A glycine lies exposed on a helix of the target, a response regulator transcription factor from Bacteroides (the sequence may be a single domain). The site takes in this helix and a nearby loop, and the binder is a 63-residue minibinder. Nothing here has been made or tested; structures and binding effects alike are predictions.

Target sequence: MKILVIEDELATVRGSFELANLYAFDGNLQITFVVKSQDVNFQHMNEYAVVFVDISLANNSQMDGFSIMKKIHDEQPDILNKTIILTGNNKIEEKLQDQDVDFQKIKIVYKPASYKTIASVIKEKTERH

Starting binder: PPEGMKVITVYLGDLKIEIIKLPNGLWFVEIFRDDKLIFNVSQIGPPEEALRKAAEFLKKLAQ

Computed backbone of the complex, before any changes:
């Protein structure tokens, strides 16, 4: 199972993802971490079962997380169903309302995120009903 | 815990501090207050940078 994580501050998230992989997935997740928006391969995003996007992806990136979400919406909207927002900002719901596109139904994970939270949201997006 | 994982747990008042080494050489620090995760950081290789950042967080928390 392939997981994409778009986050410029890997130190804040990598441990939780690696621990979730070991405890909940027997190390079977193939996790790709991308720290800059320009390194995201949008043409192959459909290969991932879940995509995590940090909204605060700004300093070394050409696109912030909102711009990434808008690009996904405009070009590959089916991927939005497997997209999860990472944020340290407790006012993210207000910022989502300010966008031209309705992102309010997208799952939000607040940082710091425990490995239990990471495992739970991956299972939620990948398990059949 | 999974094979090859090491965990050191320290209790300091209402804080629980976990220092974790994964089999792949990743070190990370988790800090909980009242069972809620309030801080984490990870480092590939020697643990000194993760410990330094955790210490900086603890200093800010005490201010």
């Amino acid at each position: 199972m392939k997981i994409l994580v778009i986050e410029d501050e890997l130190a804040t998230v990598r441990g939780s993802f690696e621990l979730a992989n070991l405890y909940a997935f027997d190390g079977n997740l193939q996790i790709t971490f991308v720290v800059k928006s320009q390194d995201v391969n949008f043409q192959h995003m459909n290969e991932y079962a879940v995509v995590f996007v940090d909204i605060s992806l700004a300093n070394n990136s050409q696109m912030d997380g909102f711009s990434i979400m808008k690009k996904i919406h405009d070009e590959q909207p089916d991927i939005l169903n497997k997209t999860i927002i990472l944020t340290g900002n407790n006012k993210i719901e207000e910022k989502l309302q300010d966008q031209d596109v309705d992102f309010q139904k997208i799952k939000i994970v607040y940082k710091p995120a425990s490995y239990k939270t990471i495992a739970s949201v991956i299972k939620e997006k990948t398990e059949r009903h | 815990p999974p094979e090859g994982m090491k965990v050191i747990t320290v209790y300091l008042g209402d804080l629980k501090i976990e220092i974790i080494k994964l089999p792949n050489g990743l070190w990370f620090v988790e800090i909980f207050r009242d069972d809620k995760l309030i801080f984490n950081v990870s480092q590939i290789g020697p643990p000194e940078e993760a410990l330094r950042k955790a210490a900086e967080f603890l200093k800010k928390l005490a201010q």

The glycine is the target's Gly15. The binder presents strands to the helix around it and to the loop from Pro112 to Ser114, while its N-terminal loop rests by the target's Leu19, Leu22 and Tyr23. Each variant changes one binder residue and is compared with the working design, the best so far.

How does glycine in place of Phe28 look for binding?

Result: Poor; predicted binding deteriorates. Phe28, on the third strand, covers the target's Gly15 and Leu19. The variant cannot be placed on the target with confidence, so its contacts are unknown. Glycine facing glycine probably leaves a hollow, and may also loosen the strand. Phe28 stays.

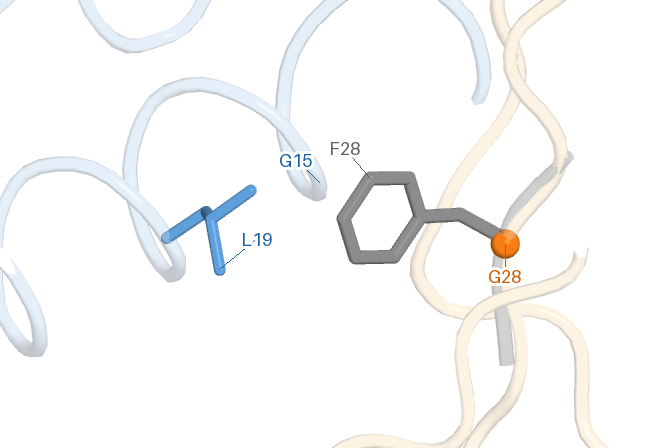
Glycine in place of Phe28, overlaid on the earlier pose by Gly15 and Leu19, with the old side chain gray, the new residue orange and the target blue. Throughout, dashed lines are the polar contacts of just the one model drawn; only those that persist from model to model count as bonds in the text.

What is the verdict on leucine in place of Phe28?

Result: Beneficial, by prediction. Leucine reaches the same target residues, Gly15 and Leu19. It plausibly covers them while letting the strand settle more easily than the broad ring does. Leu28 enters the working design.

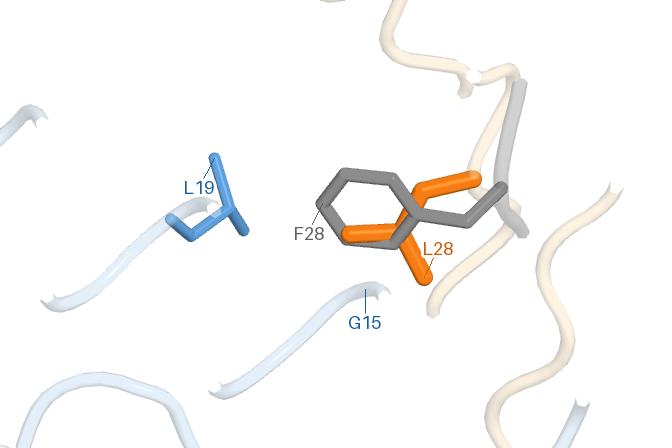
Leucine in place of Phe28, with the target's Gly15 and Leu19.

True or false: tyrosine in place of Met5 would favor binding.

Result: False; it is predicted to disfavor binding. Met5, in the N-terminal loop, nestles against the target's Leu19, Leu22 and Tyr23. Tyrosine keeps the leucines but loses Tyr23, and the binder's Leu28 leaves Leu19. New contacts elsewhere, including Pro2 with the target's Tyr115, do not compensate. A flexible chain may fit this hydrophobic patch better than a rigid ring.

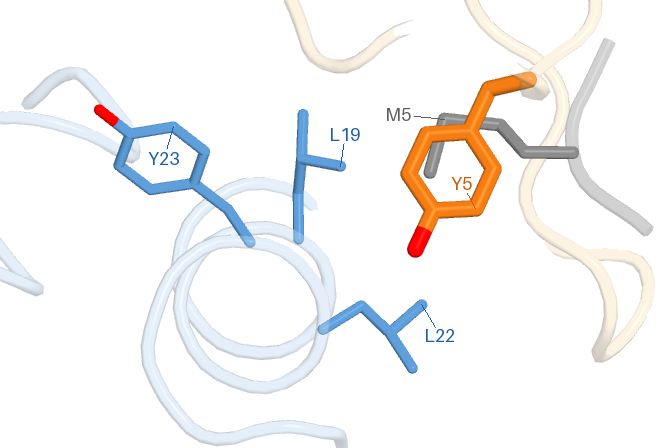
Tyrosine in place of Met5, with the target's Leu19, Leu22 and Tyr23.

How does leucine in place of Pro2 look?

Result: Very poor; predicted binding falls sharply. Pro2 rests on the target's Tyr23, whereas leucine lies against the target's Leu22, and the binder's Met5 loses Tyr23 too. Proline restricts the backbone and packs well on aromatic rings, so it may hold this loop in position.

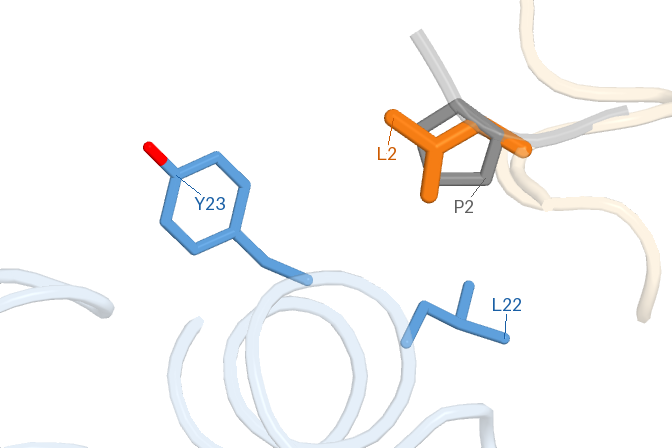
Leucine in place of Pro2, with the target's Leu22 and Tyr23.

What is the verdict on valine in place of Ala50?

Result: Beneficial in the model. Neither residue, on the binder's helix, makes lasting contact with the target, although the binder's Leu22 now meets the target's Leu22. The effect seems indirect, perhaps through fuller packing within the binder. Val50 is carried forward.

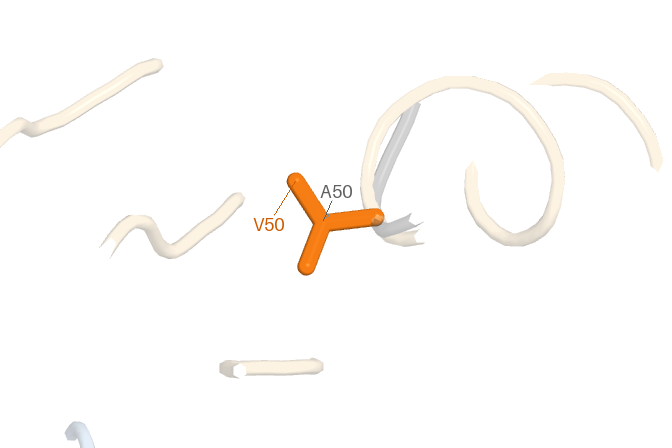
Valine in place of Ala50, with no target residue near enough to draw.

True or false: threonine in place of Ile20 would favor binding.

Result: False; predicted binding is about the same. Ile20, on the second strand, leans on the target's Leu19. The smaller, more polar threonine only grazes it, but the binder's Leu22 picks up that contact, which may offset the loss. Ile20 stays.

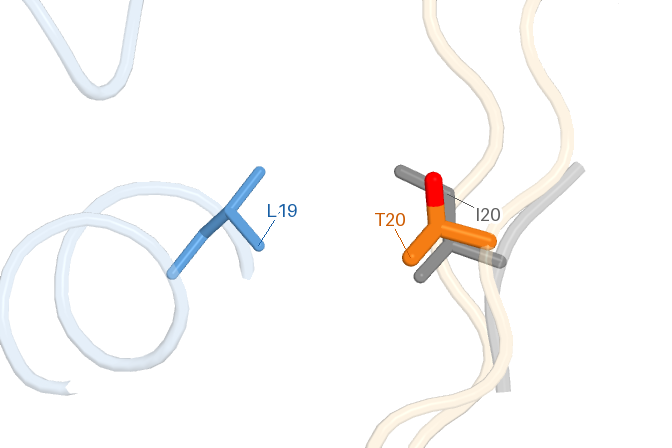
Threonine in place of Ile20, with the target's Leu19.

How does valine in place of Ser42 look?

Result: Very poor, with a large predicted loss of binding. Ser42, on the fourth strand, bonds backbone to backbone with the target's Ala11 and makes further hydrogen bonds to the backbone of Ala11 and Gly15. Valine keeps only the backbone pairing and presses against Ala11, Arg14 and Gly15. Farther off, the binder's Pro2, Met5 and Ile20 lose contacts while Pro1 and Val41 gain some. Exchanging the hydroxyl for branched bulk probably leaves polar backbone groups unsatisfied and shifts the binder.

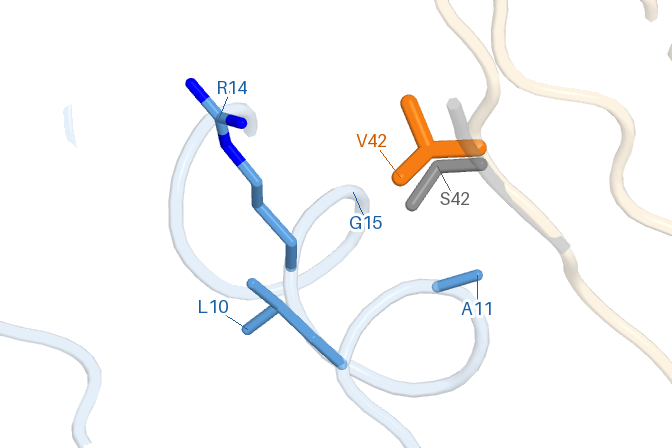
Valine in place of Ser42, with the target's Leu10, Ala11, Arg14 and Gly15.

What is the verdict on isoleucine in place of Leu37?

Result: Detrimental, as computed. Both side chains, on the fourth strand, lie against the target's Pro112, Ala113 and Ser114. Elsewhere, the binder's Met5 loses the target's Leu22, and Asn40 gains a hydrogen bond to the backbone of the target's Ala113. The local contacts do not explain the decline, though branching next to the backbone may fit less well.

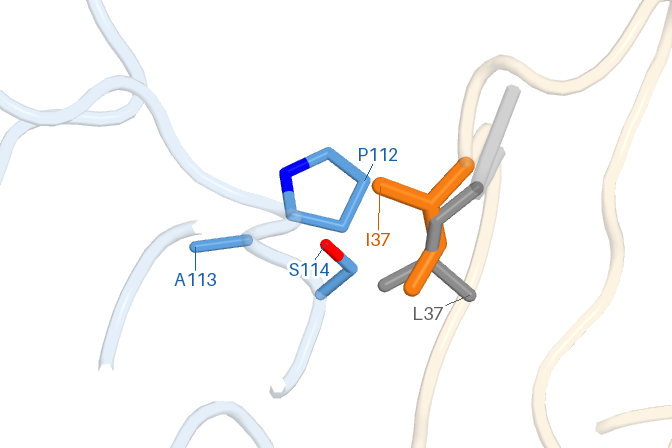
Isoleucine in place of Leu37, with the target's Pro112, Ala113 and Ser114.

True or false: leucine in place of Ile38 would favor binding.

Result: False; binding is expected to be much the same. Either residue merely brushes the target's Pro112, so the shape of this fourth-strand side chain probably matters little. Ile38 remains.

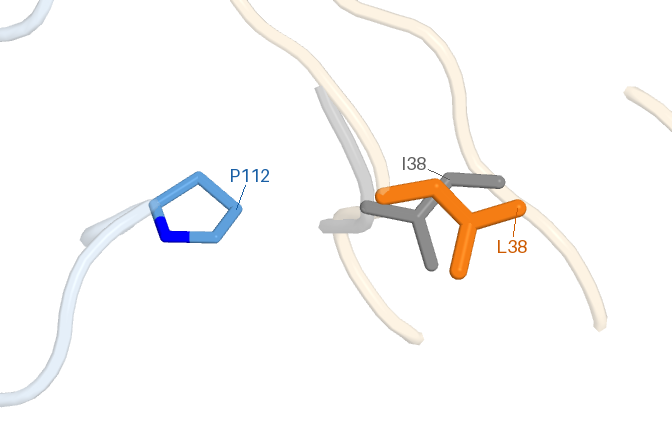
Leucine in place of Ile38, with the target's Pro112.

How does threonine in place of Val41 look?

Result: Unremarkable, with predicted binding essentially unchanged. Both have only glancing contact with the target's Ala11. Threonine preserves the branched shape that suits a strand, and its hydroxyl brings no evident benefit. Val41 stays.

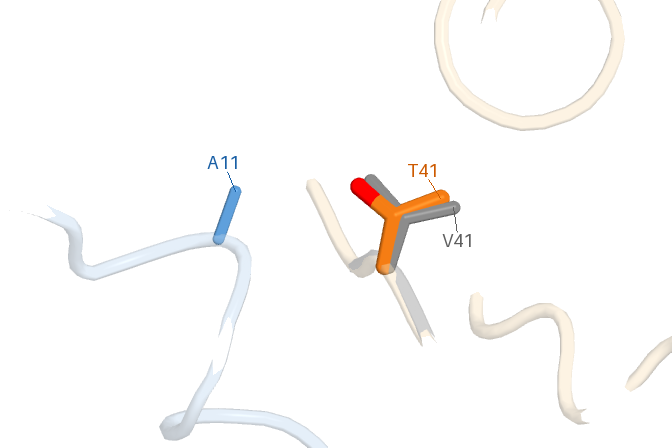
Threonine in place of Val41, with the target's Ala11.

What is the verdict on leucine in place of Pro1?

Result: Strongly detrimental, by prediction. Pro1 only skims the target's Tyr23, and leucine has no stable contact at all. The damage spreads along the loop: Pro2 loses Tyr23, and Met5 loses both that residue and the target's Leu22. Pro1 may therefore matter chiefly for positioning its neighbors.

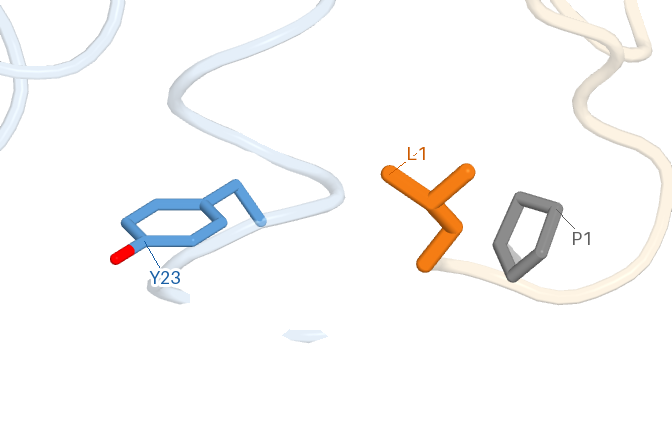
Leucine in place of Pro1, with the target's Tyr23.

True or false: tyrosine in place of Leu37 would favor binding.

Result: False; modelled binding hardly moves. Tyrosine covers the same target residues, Pro112 to Ser114. The binder's Leu22 takes over from Ile20 on the target's Leu19, and Met5 loses the target's Tyr23. Since a large ring is tolerated at position 37, the trouble with isoleucine is more likely shape than size. Leu37 is kept.

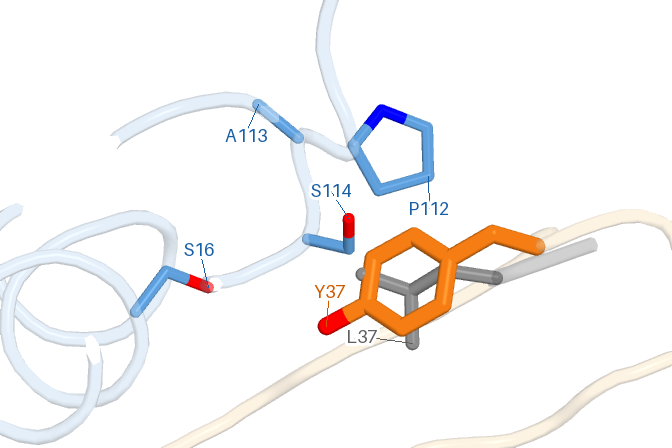
Tyrosine in place of Leu37, with the target's Ser16, Pro112, Ala113 and Ser114.

How does aspartate in place of Asn24 look?

Result: Poor; predicted binding weakens. Asn24, in a binder loop, lightly touches the target's Arg14 and Glu18, while aspartate holds on to neither. A negative charge could pair with the arginine, but no such salt bridge appears, and repulsion from the glutamate may prevail.

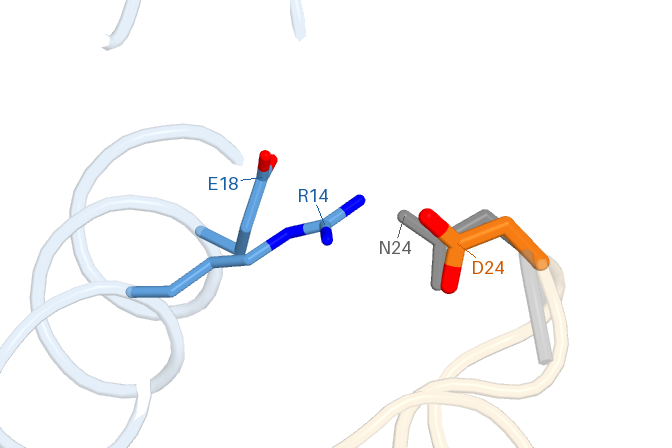
Aspartate in place of Asn24, with the target's Arg14 and Glu18.

What is the verdict on leucine in place of Ile20?

Result: Neutral in the model. Leucine sits against the target's Leu19 as isoleucine does. Together with the threonine variant, this suggests an undemanding position. The working design keeps Ile20.

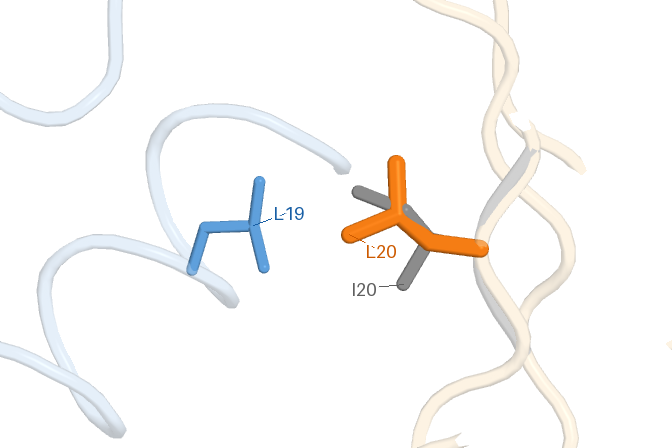
Leucine in place of Ile20, with the target's Leu19.

True or false: valine in place of Leu28 would favor binding.

Result: True, according to the prediction. Valine still covers the target's Gly15 but no longer reaches Leu19, so the gain does not come from wider contact. A compact side chain that favors strands may allow a closer fit over the helix, while still filling the space that glycine would leave empty. Val28 joins the working design.

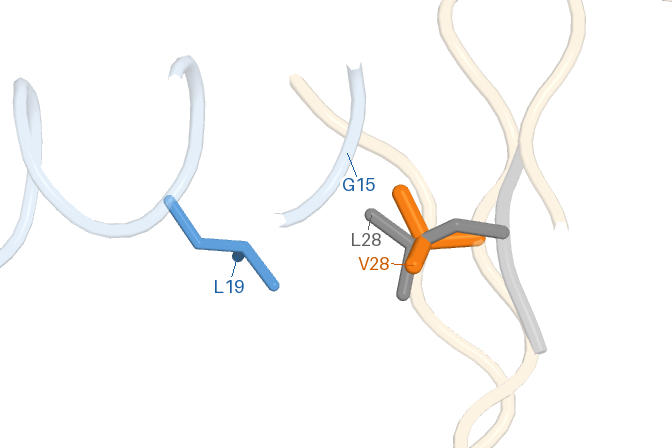
Valine in place of Leu28, with the target's Gly15 and Leu19.

How does methionine in place of Pro1 look?

Result: Poor; predicted binding declines. Methionine gives up proline's light touch on the target's Tyr23 and finds no lasting partner. Like leucine, it lacks the constrained ring, which again suggests that rigidity helps here. Pro1 stays.

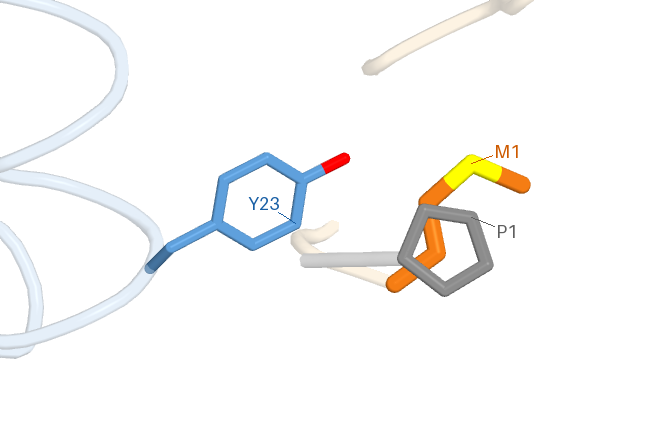
Methionine in place of Pro1, with the target's Tyr23.

The best design overall has valine in place of both Phe28 and Ala50. It is predicted to bind far better than the starting binder, and its interface is modelled with confidence.

Final binder: PPEGMKVITVYLGDLKIEIIKLPNGLWVVEIFRDDKLIFNVSQIGPPEEVLRKAAEFLKKLAQ

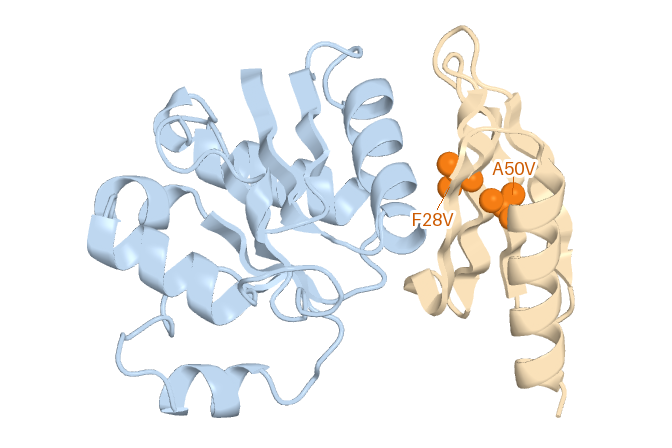
The final complex, with the target pale blue, the binder pale orange and the side chains that differ from the start as orange spheres.

The predictions favor a compact hydrophobic side chain at binder position 28, over the target's Gly15: valine does best, then leucine, then phenylalanine, with glycine last. They favor serine at 42, where it can hydrogen-bond to the backbone of the target's Ala11 and Gly15. Around the target's Leu19, Leu22 and Tyr23, they favor methionine at 5 and prolines at 1 and 2. Leucine or tyrosine at 37 suits the target's Pro112 loop, and valine at 50 helps from outside the interface.

Other binder residues contribute contacts but are never varied. Asn40 hydrogen-bonds to the target's Ser16 and the backbone of Thr12, while Leu22, Leu26 and Ile44 between them cover the target's Arg14, Glu18 and Leu22. Binder positions 20, 38 and 41 tolerate the modest changes tried. The predictions argue against replacing either N-terminal proline, and against tyrosine at 5, aspartate at 24, glycine at 28, isoleucine at 37 and valine at 42.